Target, DUF7041 domain-containing protein from Arthropoda: MKEPSDSSDGKAVSHFEVSRIAVKVPPFWRENPAIWFLQLESQFITNGIVQDSTKYHTVVASVETEILSQVSDIITSPPNNDMYKTLKKRLINIFSDSEERRLKKLLQDA

Starting nanobody, numbered sequentially along the chain: EVQLVESGGGVVQPGGSLRLSCVASRIIISGLIVAWYRQTPGNQRDWLATIYKNGKTYYADSVKGRFTVSRDNAKNTVYLQMNSLRPEDTALYYCRDQYRGYWGQGTLVTVSS

All structures and outcomes here are computed predictions rather than measurements, and real binding may differ.

## Variant 1: Y52→N

The Y52→N variant is compared with the template, the best design so far, which for now is the starting nanobody. Its predicted binding is far worse. In CDR2, Y52 hydrogen-bonds to target H57 and rests against target P78. With asparagine, the binder has no reliable placement on the target. The short amide probably cannot match the ring's reach or packing surface.

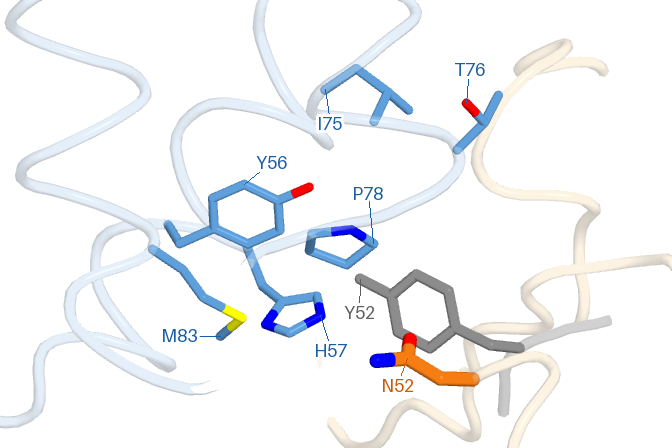
Y52→N near target H57, P78 and M83, with the old side chain in gray, the new one in orange and target residues in blue. Only one of the repeated predictions is pictured each time, with dashes for its possible hydrogen bonds; only those that persist from model to model count as bonds in the text.

## Variant 2: Y52→A

Y52→A is evaluated next, and the result is predicted to be a much looser binder than the template. Alanine removes both the ring that meets target P78 and the hydroxyl available to target H57, and no convincing complex forms. As with asparagine, this suggests that position 52 needs a large side chain.

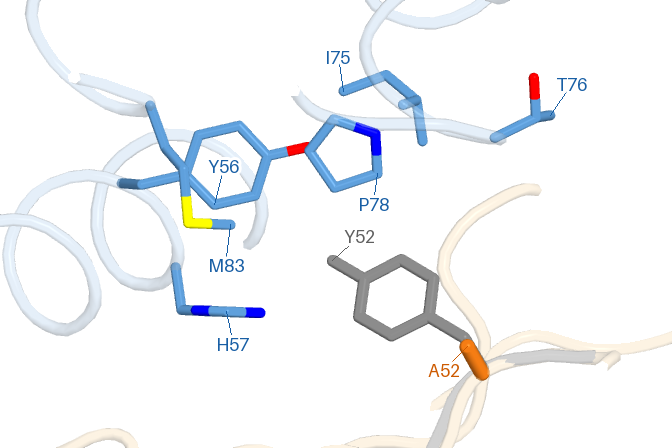
Y52→A laid onto the template's pose, beside target H57, I75 and P78.

## Variant 3: Y58→R

In predicted binding, the Y58→R variant is severely impaired. Y58, also in CDR2, lies against target H57 and M83, whereas the arginine version cannot be placed with any certainty. A flexible, charged chain may be a poor substitute for a flat ring beside a histidine and a nonpolar methionine.

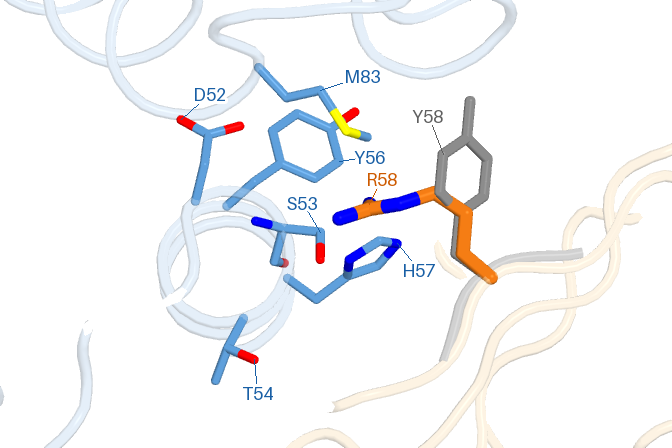
Y58→R superimposed on the template's pose, with target S53, H57 and M83.

## Variant 4: Y52→F/Y59→V/R96→K

The Y52→F/Y59→V/R96→K mutant looks like a large step backward in the prediction. Phenylalanine lacks the hydroxyl that Y52 offers target H57. Lysine replaces CDR3's R96, which bonds to the backbone of target V60 and leans on target A61, while CDR2's Y59 only grazes target Q51 and S53. No dependable binding mode emerges. Lost hydrogen bonding is a plausible cause, but the mutations cannot be judged separately.

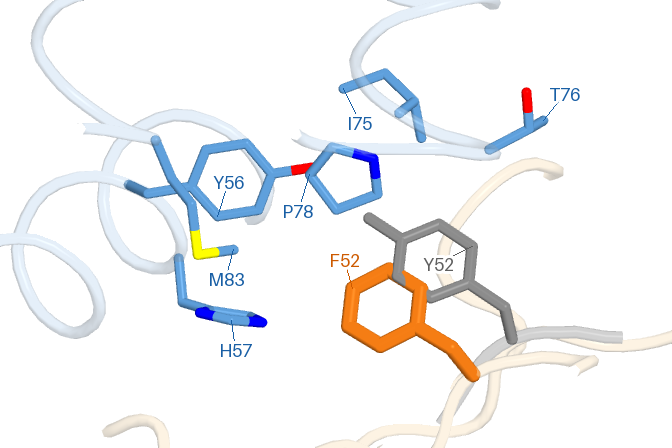
The Y52→F mutation, with target Y56, H57 and P78.

## Variant 5: Y59→H/R96→Q/R100→F

Set against the template, Y59→H/R96→Q/R100→F is predicted to bind worse. H59 makes a backbone hydrogen bond to target Q51, and F100 in CDR3 brushes target T65 as lightly as the arginine does. Q96, however, gives up R96's hold on target V60 and A61. The binder shifts, and its Y99 leaves target S72. The shorter side chain at 96 is the likeliest cause, though it is not tested alone.

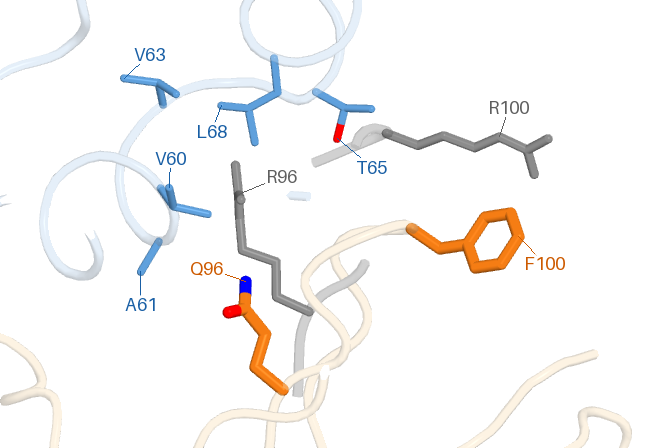
R96→Q/R100→F, with target V60, A61 and T65.

## Variant 6: Y58→Q/Y99→R/G101→S

With Y58→Q/Y99→R/G101→S, the nanobody is expected to bind far more loosely than the template. The mutations remove the Y58 ring from target H57 and M83, and the Y99 ring of CDR3 from target S69 and S72. They also add a side chain at G101, which skims target T65. The new complex is too uncertain to read, but losing both aromatic surfaces may be costly.

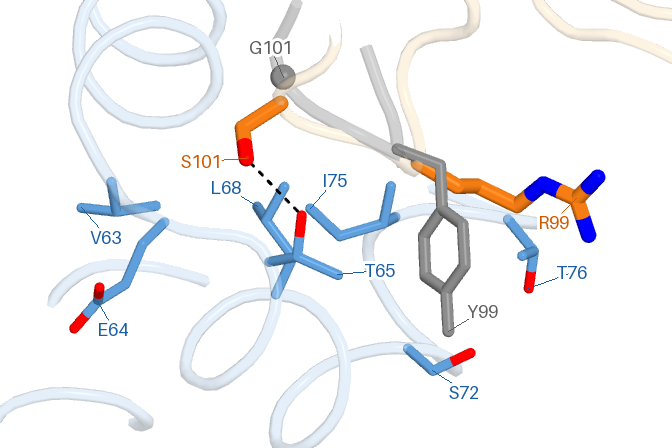
Y99→R/G101→S, with target T65, L68 and S72.

## Variant 7: Y58→N

Binding-wise, Y58→N is predicted to be greatly impaired. The tyrosine that covers target H57 and M83 becomes a short polar amide, and the binder finds no well-defined position. Together with Y58→R, this suggests that the present template relies on that packing and that polar groups do not make up for it.

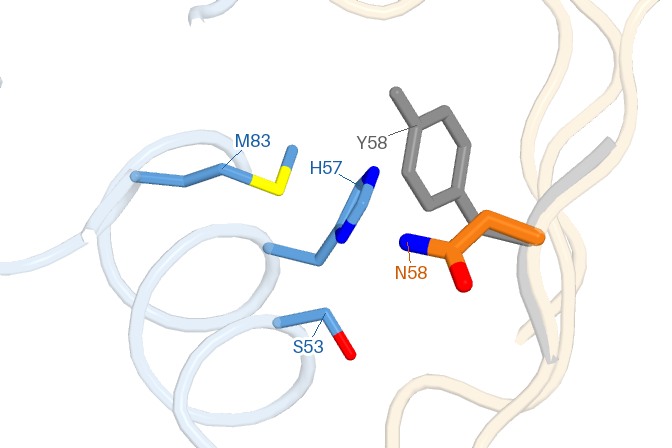
Y58→N overlaid on the template's pose, next to target S53, H57 and M83.

## Variant 8: I28→S

As modelled, the I28→S mutant looks like an improvement, and it becomes the template. Position 28 lies in CDR1, and neither isoleucine nor serine keeps a consistent contact with the target. The change from a hydrophobic to a small polar side chain could affect the loop itself, but the contacts do not explain the gain.

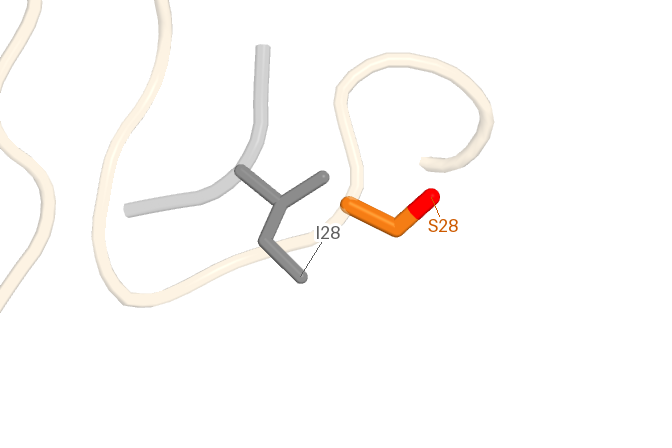
I28→S, with no target residue near enough to be drawn.

## Variant 9: I33→V

The I33→V variant is weighed against the new template, and its computed binding is worse. I33 in CDR1 touches target T76, while valine, one carbon smaller, makes no lasting contact. Elsewhere, binder Y58 picks up target S53, but framework Y37 loses its hydrogen bond to the backbone of target H57, and binder R96 comes off target A61. In this template, isoleucine's extra reach seems to help seat the wider interface.

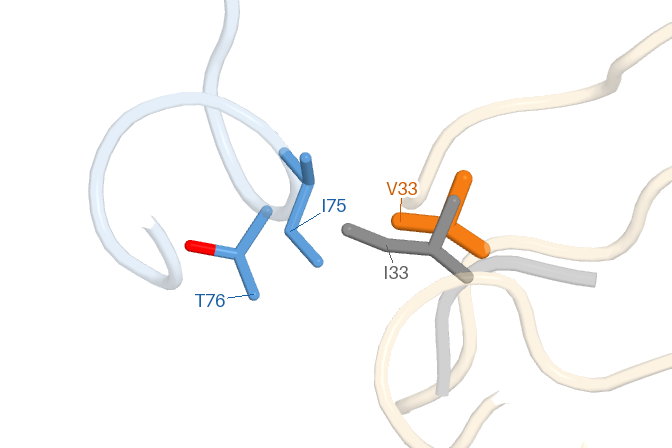
I33→V beside target I75 and T76.

## Variant 10: Y58→A

Y58→A yields a nanobody predicted to bind more loosely than the template. Here Y58 sits against target M83, and alanine does not engage the target. The likely cost is nonpolar packing that nothing else replaces. The setback is smaller than with arginine or asparagine, although the template now carries S28, so the comparison is not direct.

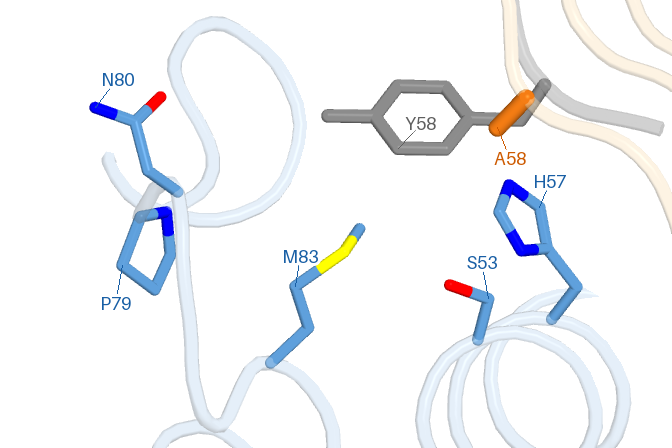
Y58→A, with target H57, N80 and M83.

## Variant 11: Y52→H/R96→A/Y99→F

Modelled binding of the Y52→H/R96→A/Y99→F variant is sharply impaired. Histidine offers target H57 and P78 a smaller ring, and alanine removes the side chain that bonds to the backbone of target V60. Phenylalanine keeps the ring of Y99, which in this template meets target S72, I75 and T76. The first two changes are chemically the more drastic, but without a trustworthy complex the loss cannot be assigned.

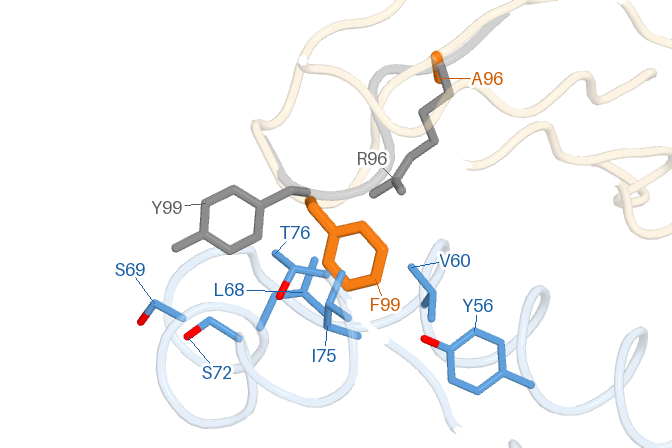
R96→A/Y99→F laid onto the template's pose, with target V60, S72, I75 and T76.

## Variant 12: Y99→L

The Y99→L mutant looks like a step forward in predicted binding and joins I28→S in the template. Leucine keeps tyrosine's contacts with target S72 and I75 but lets go of target T76. Binder I33 now reaches target I75 as well. A compact aliphatic side chain may suit this helical surface by letting CDR1 and CDR3 close around the target's isoleucine.

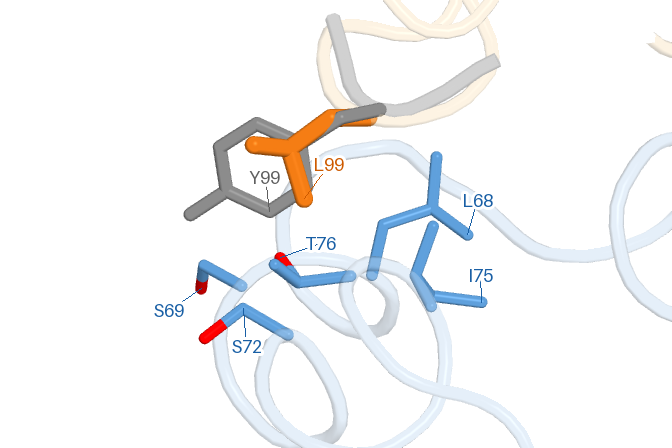
Y99→L, with target S72, I75 and T76.

## Variant 13: I33→Q/R100→P/G101→E

Compared with the template, I33→Q/R100→P/G101→E has far worse predicted binding. The nanobody docks differently, with Q33 lying against target Q70 and bonding to its backbone, in place of I33's packing with target I75 and T76. P100 and E101 lose their predecessors' faint contact with target T65 and L68. A polar residue at a hydrophobic patch, or a stiffer and more acidic CDR3, could account for the move.

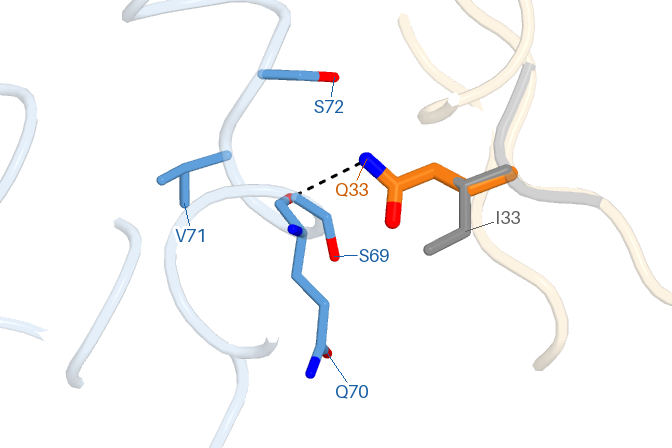
I33→Q with the old binder laid onto the new pose, near target S69, Q70 and S72.

## Variant 14: Y59→L

The mutation under evaluation is Y59→L, and the resulting binder is predicted to be about as tight as the template, which keeps Y59. Both tyrosine and leucine hydrogen-bond to target Q51 through their own backbone. That bond needs no particular side chain, which probably explains the tolerance.

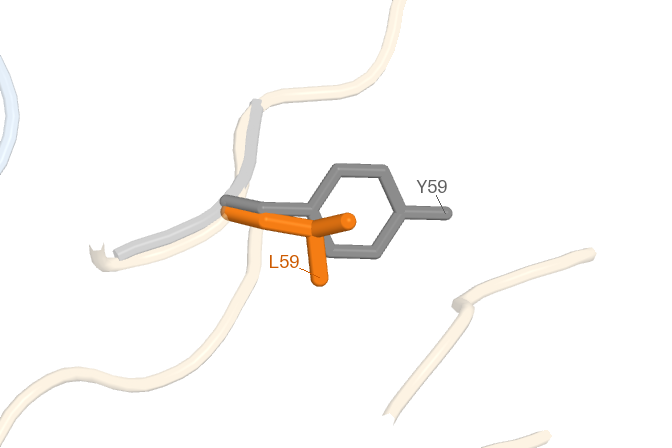
Y59→L, with no target residue close enough to appear.

## Variant 15: I33→V/Y52→W/Y58→G

In terms of predicted binding, the I33→V/Y52→W/Y58→G variant is improved, and all three mutations enter the template. W52 trades tyrosine's hydrogen bond to target H57 for one to the backbone of target I75, and spreads across target H57, P78 and M83. G58 gives up target M83, and V33 keeps target T76 but not I75. Framework W47 gains a hydrogen bond to target H57, and the backbone of binder R100 gains one to target T65.

Shrinking position 33 or 58 alone is unfavorable in earlier templates, so context appears to matter. The large indole may take over Y58's job at target M83 while glycine leaves it room, but this variant isolates none of the mutations.

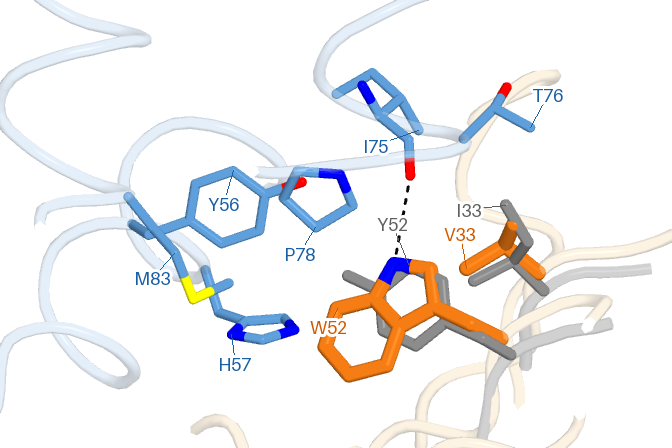
I33→V/Y52→W, with target H57, I75, T76, P78 and M83.

## Variant 16: W52→Y/K56→R/Q98→L

The W52→Y/K56→R/Q98→L mutant looks like a step backward in computed binding. Y52 retains only target P78 among tryptophan's partners, and binder T50 stops packing against target H57. In CDR2, R56 exchanges lysine's hydrogen bond to target N80 for bonds to the backbone of target P78 and P79. In CDR3, L98 meets target V60 as glutamine does. Reduced coverage at 52, with no Y58 to compensate, is the most evident explanation, though the other mutations may contribute.

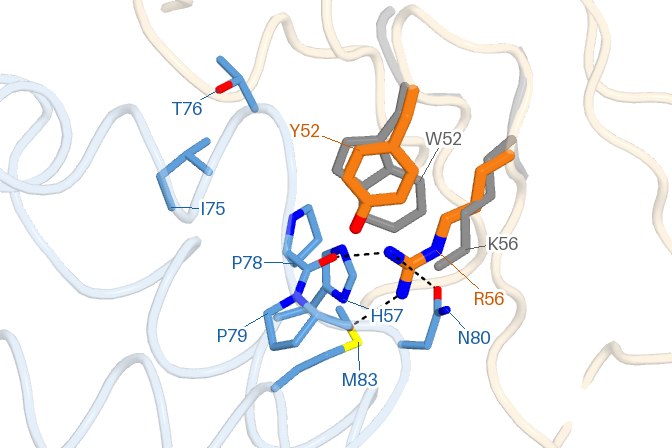
W52→Y/K56→R, with target H57, P78, P79 and N80.

## Variant 17: V33→I

When V33→I is assessed against the template, its predicted binding is about equivalent, and V33 stays. Isoleucine keeps target T76 and regains target I75 with no clear benefit. Its extra carbon matters in variant 9 but seems dispensable here, perhaps because W52 now secures the same stretch of the target. This also points to the Y52→W/Y58→G pair as the source of variant 15's gain.

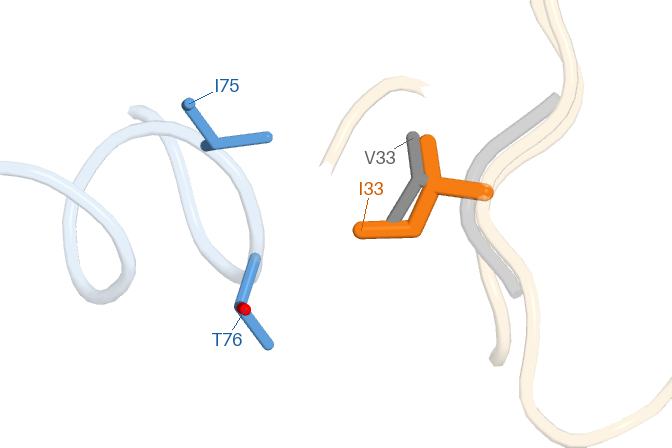
V33→I next to target I75 and T76.

## Variant 18: L99→T

L99→T gives a binder expected to hold the target about as tightly as the template, so L99 is retained. Threonine drops leucine's contact with target S72 but still meets target I75. Modest packing against that isoleucine appears to be enough at this position.

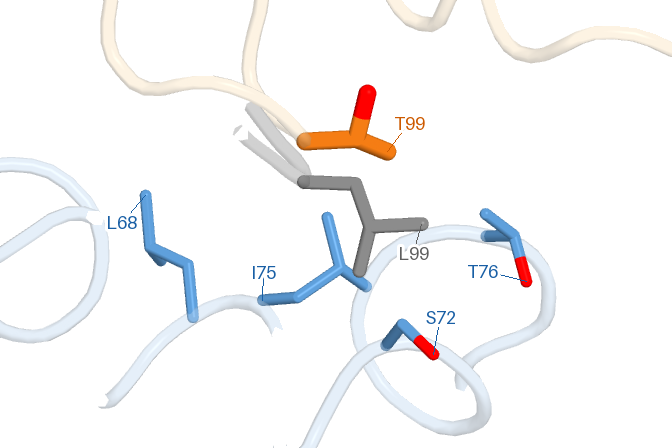
L99→T, with target L68, S72 and I75.

## Final design and target preferences

The best design is variant 15, which carries I28→S/I33→V/Y52→W/Y58→G/Y99→L. It has a confidently modelled interface and is predicted to bind far better than the starting nanobody.

Final sequence: EVQLVESGGGVVQPGGSLRLSCVASRISISGLVVAWYRQTPGNQRDWLATIWKNGKTGYADSVKGRFTVSRDNAKNTVYLQMNSLRPEDTALYYCRDQLRGYWGQGTLVTVSS

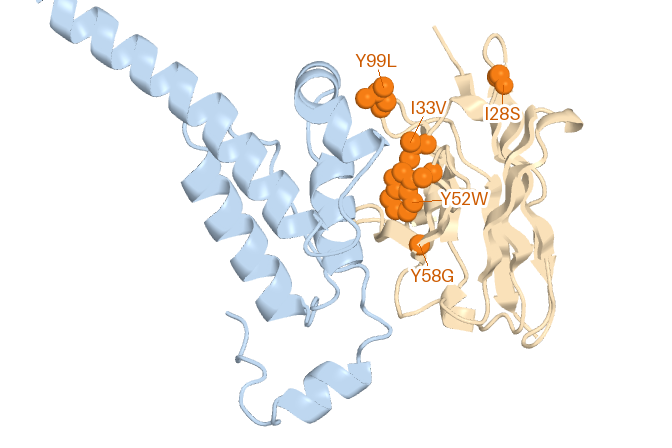
The whole final complex, with the target in pale blue, the binder in pale orange and side chains that differ from the start as orange spheres.

The predictions favor aromatic cover over target H57, P78 and M83, best supplied by binder W52 paired with G58, with binder Y37, W47 and T50 hydrogen-bonding to that histidine. Around target I75 and T76, they favor compact side chains with nonpolar surface: valine or isoleucine at 33 once W52/G58 is present, and leucine or threonine at 99. The preferred design also keeps polar links from binder R96 to the backbone of target V60, binder K56 to target N80, and binder D61 to target Q51. Position 59 accepts tyrosine or leucine, and serine is favored at 28 for no visible reason.

The predictions argue against small residues at 52, and against removing the ring at 58 or shortening I33 while 52 is still tyrosine. Replacing R96, making 33 polar and putting proline and glutamate at 100 and 101 also look best avoided, although that evidence comes only from combined mutations.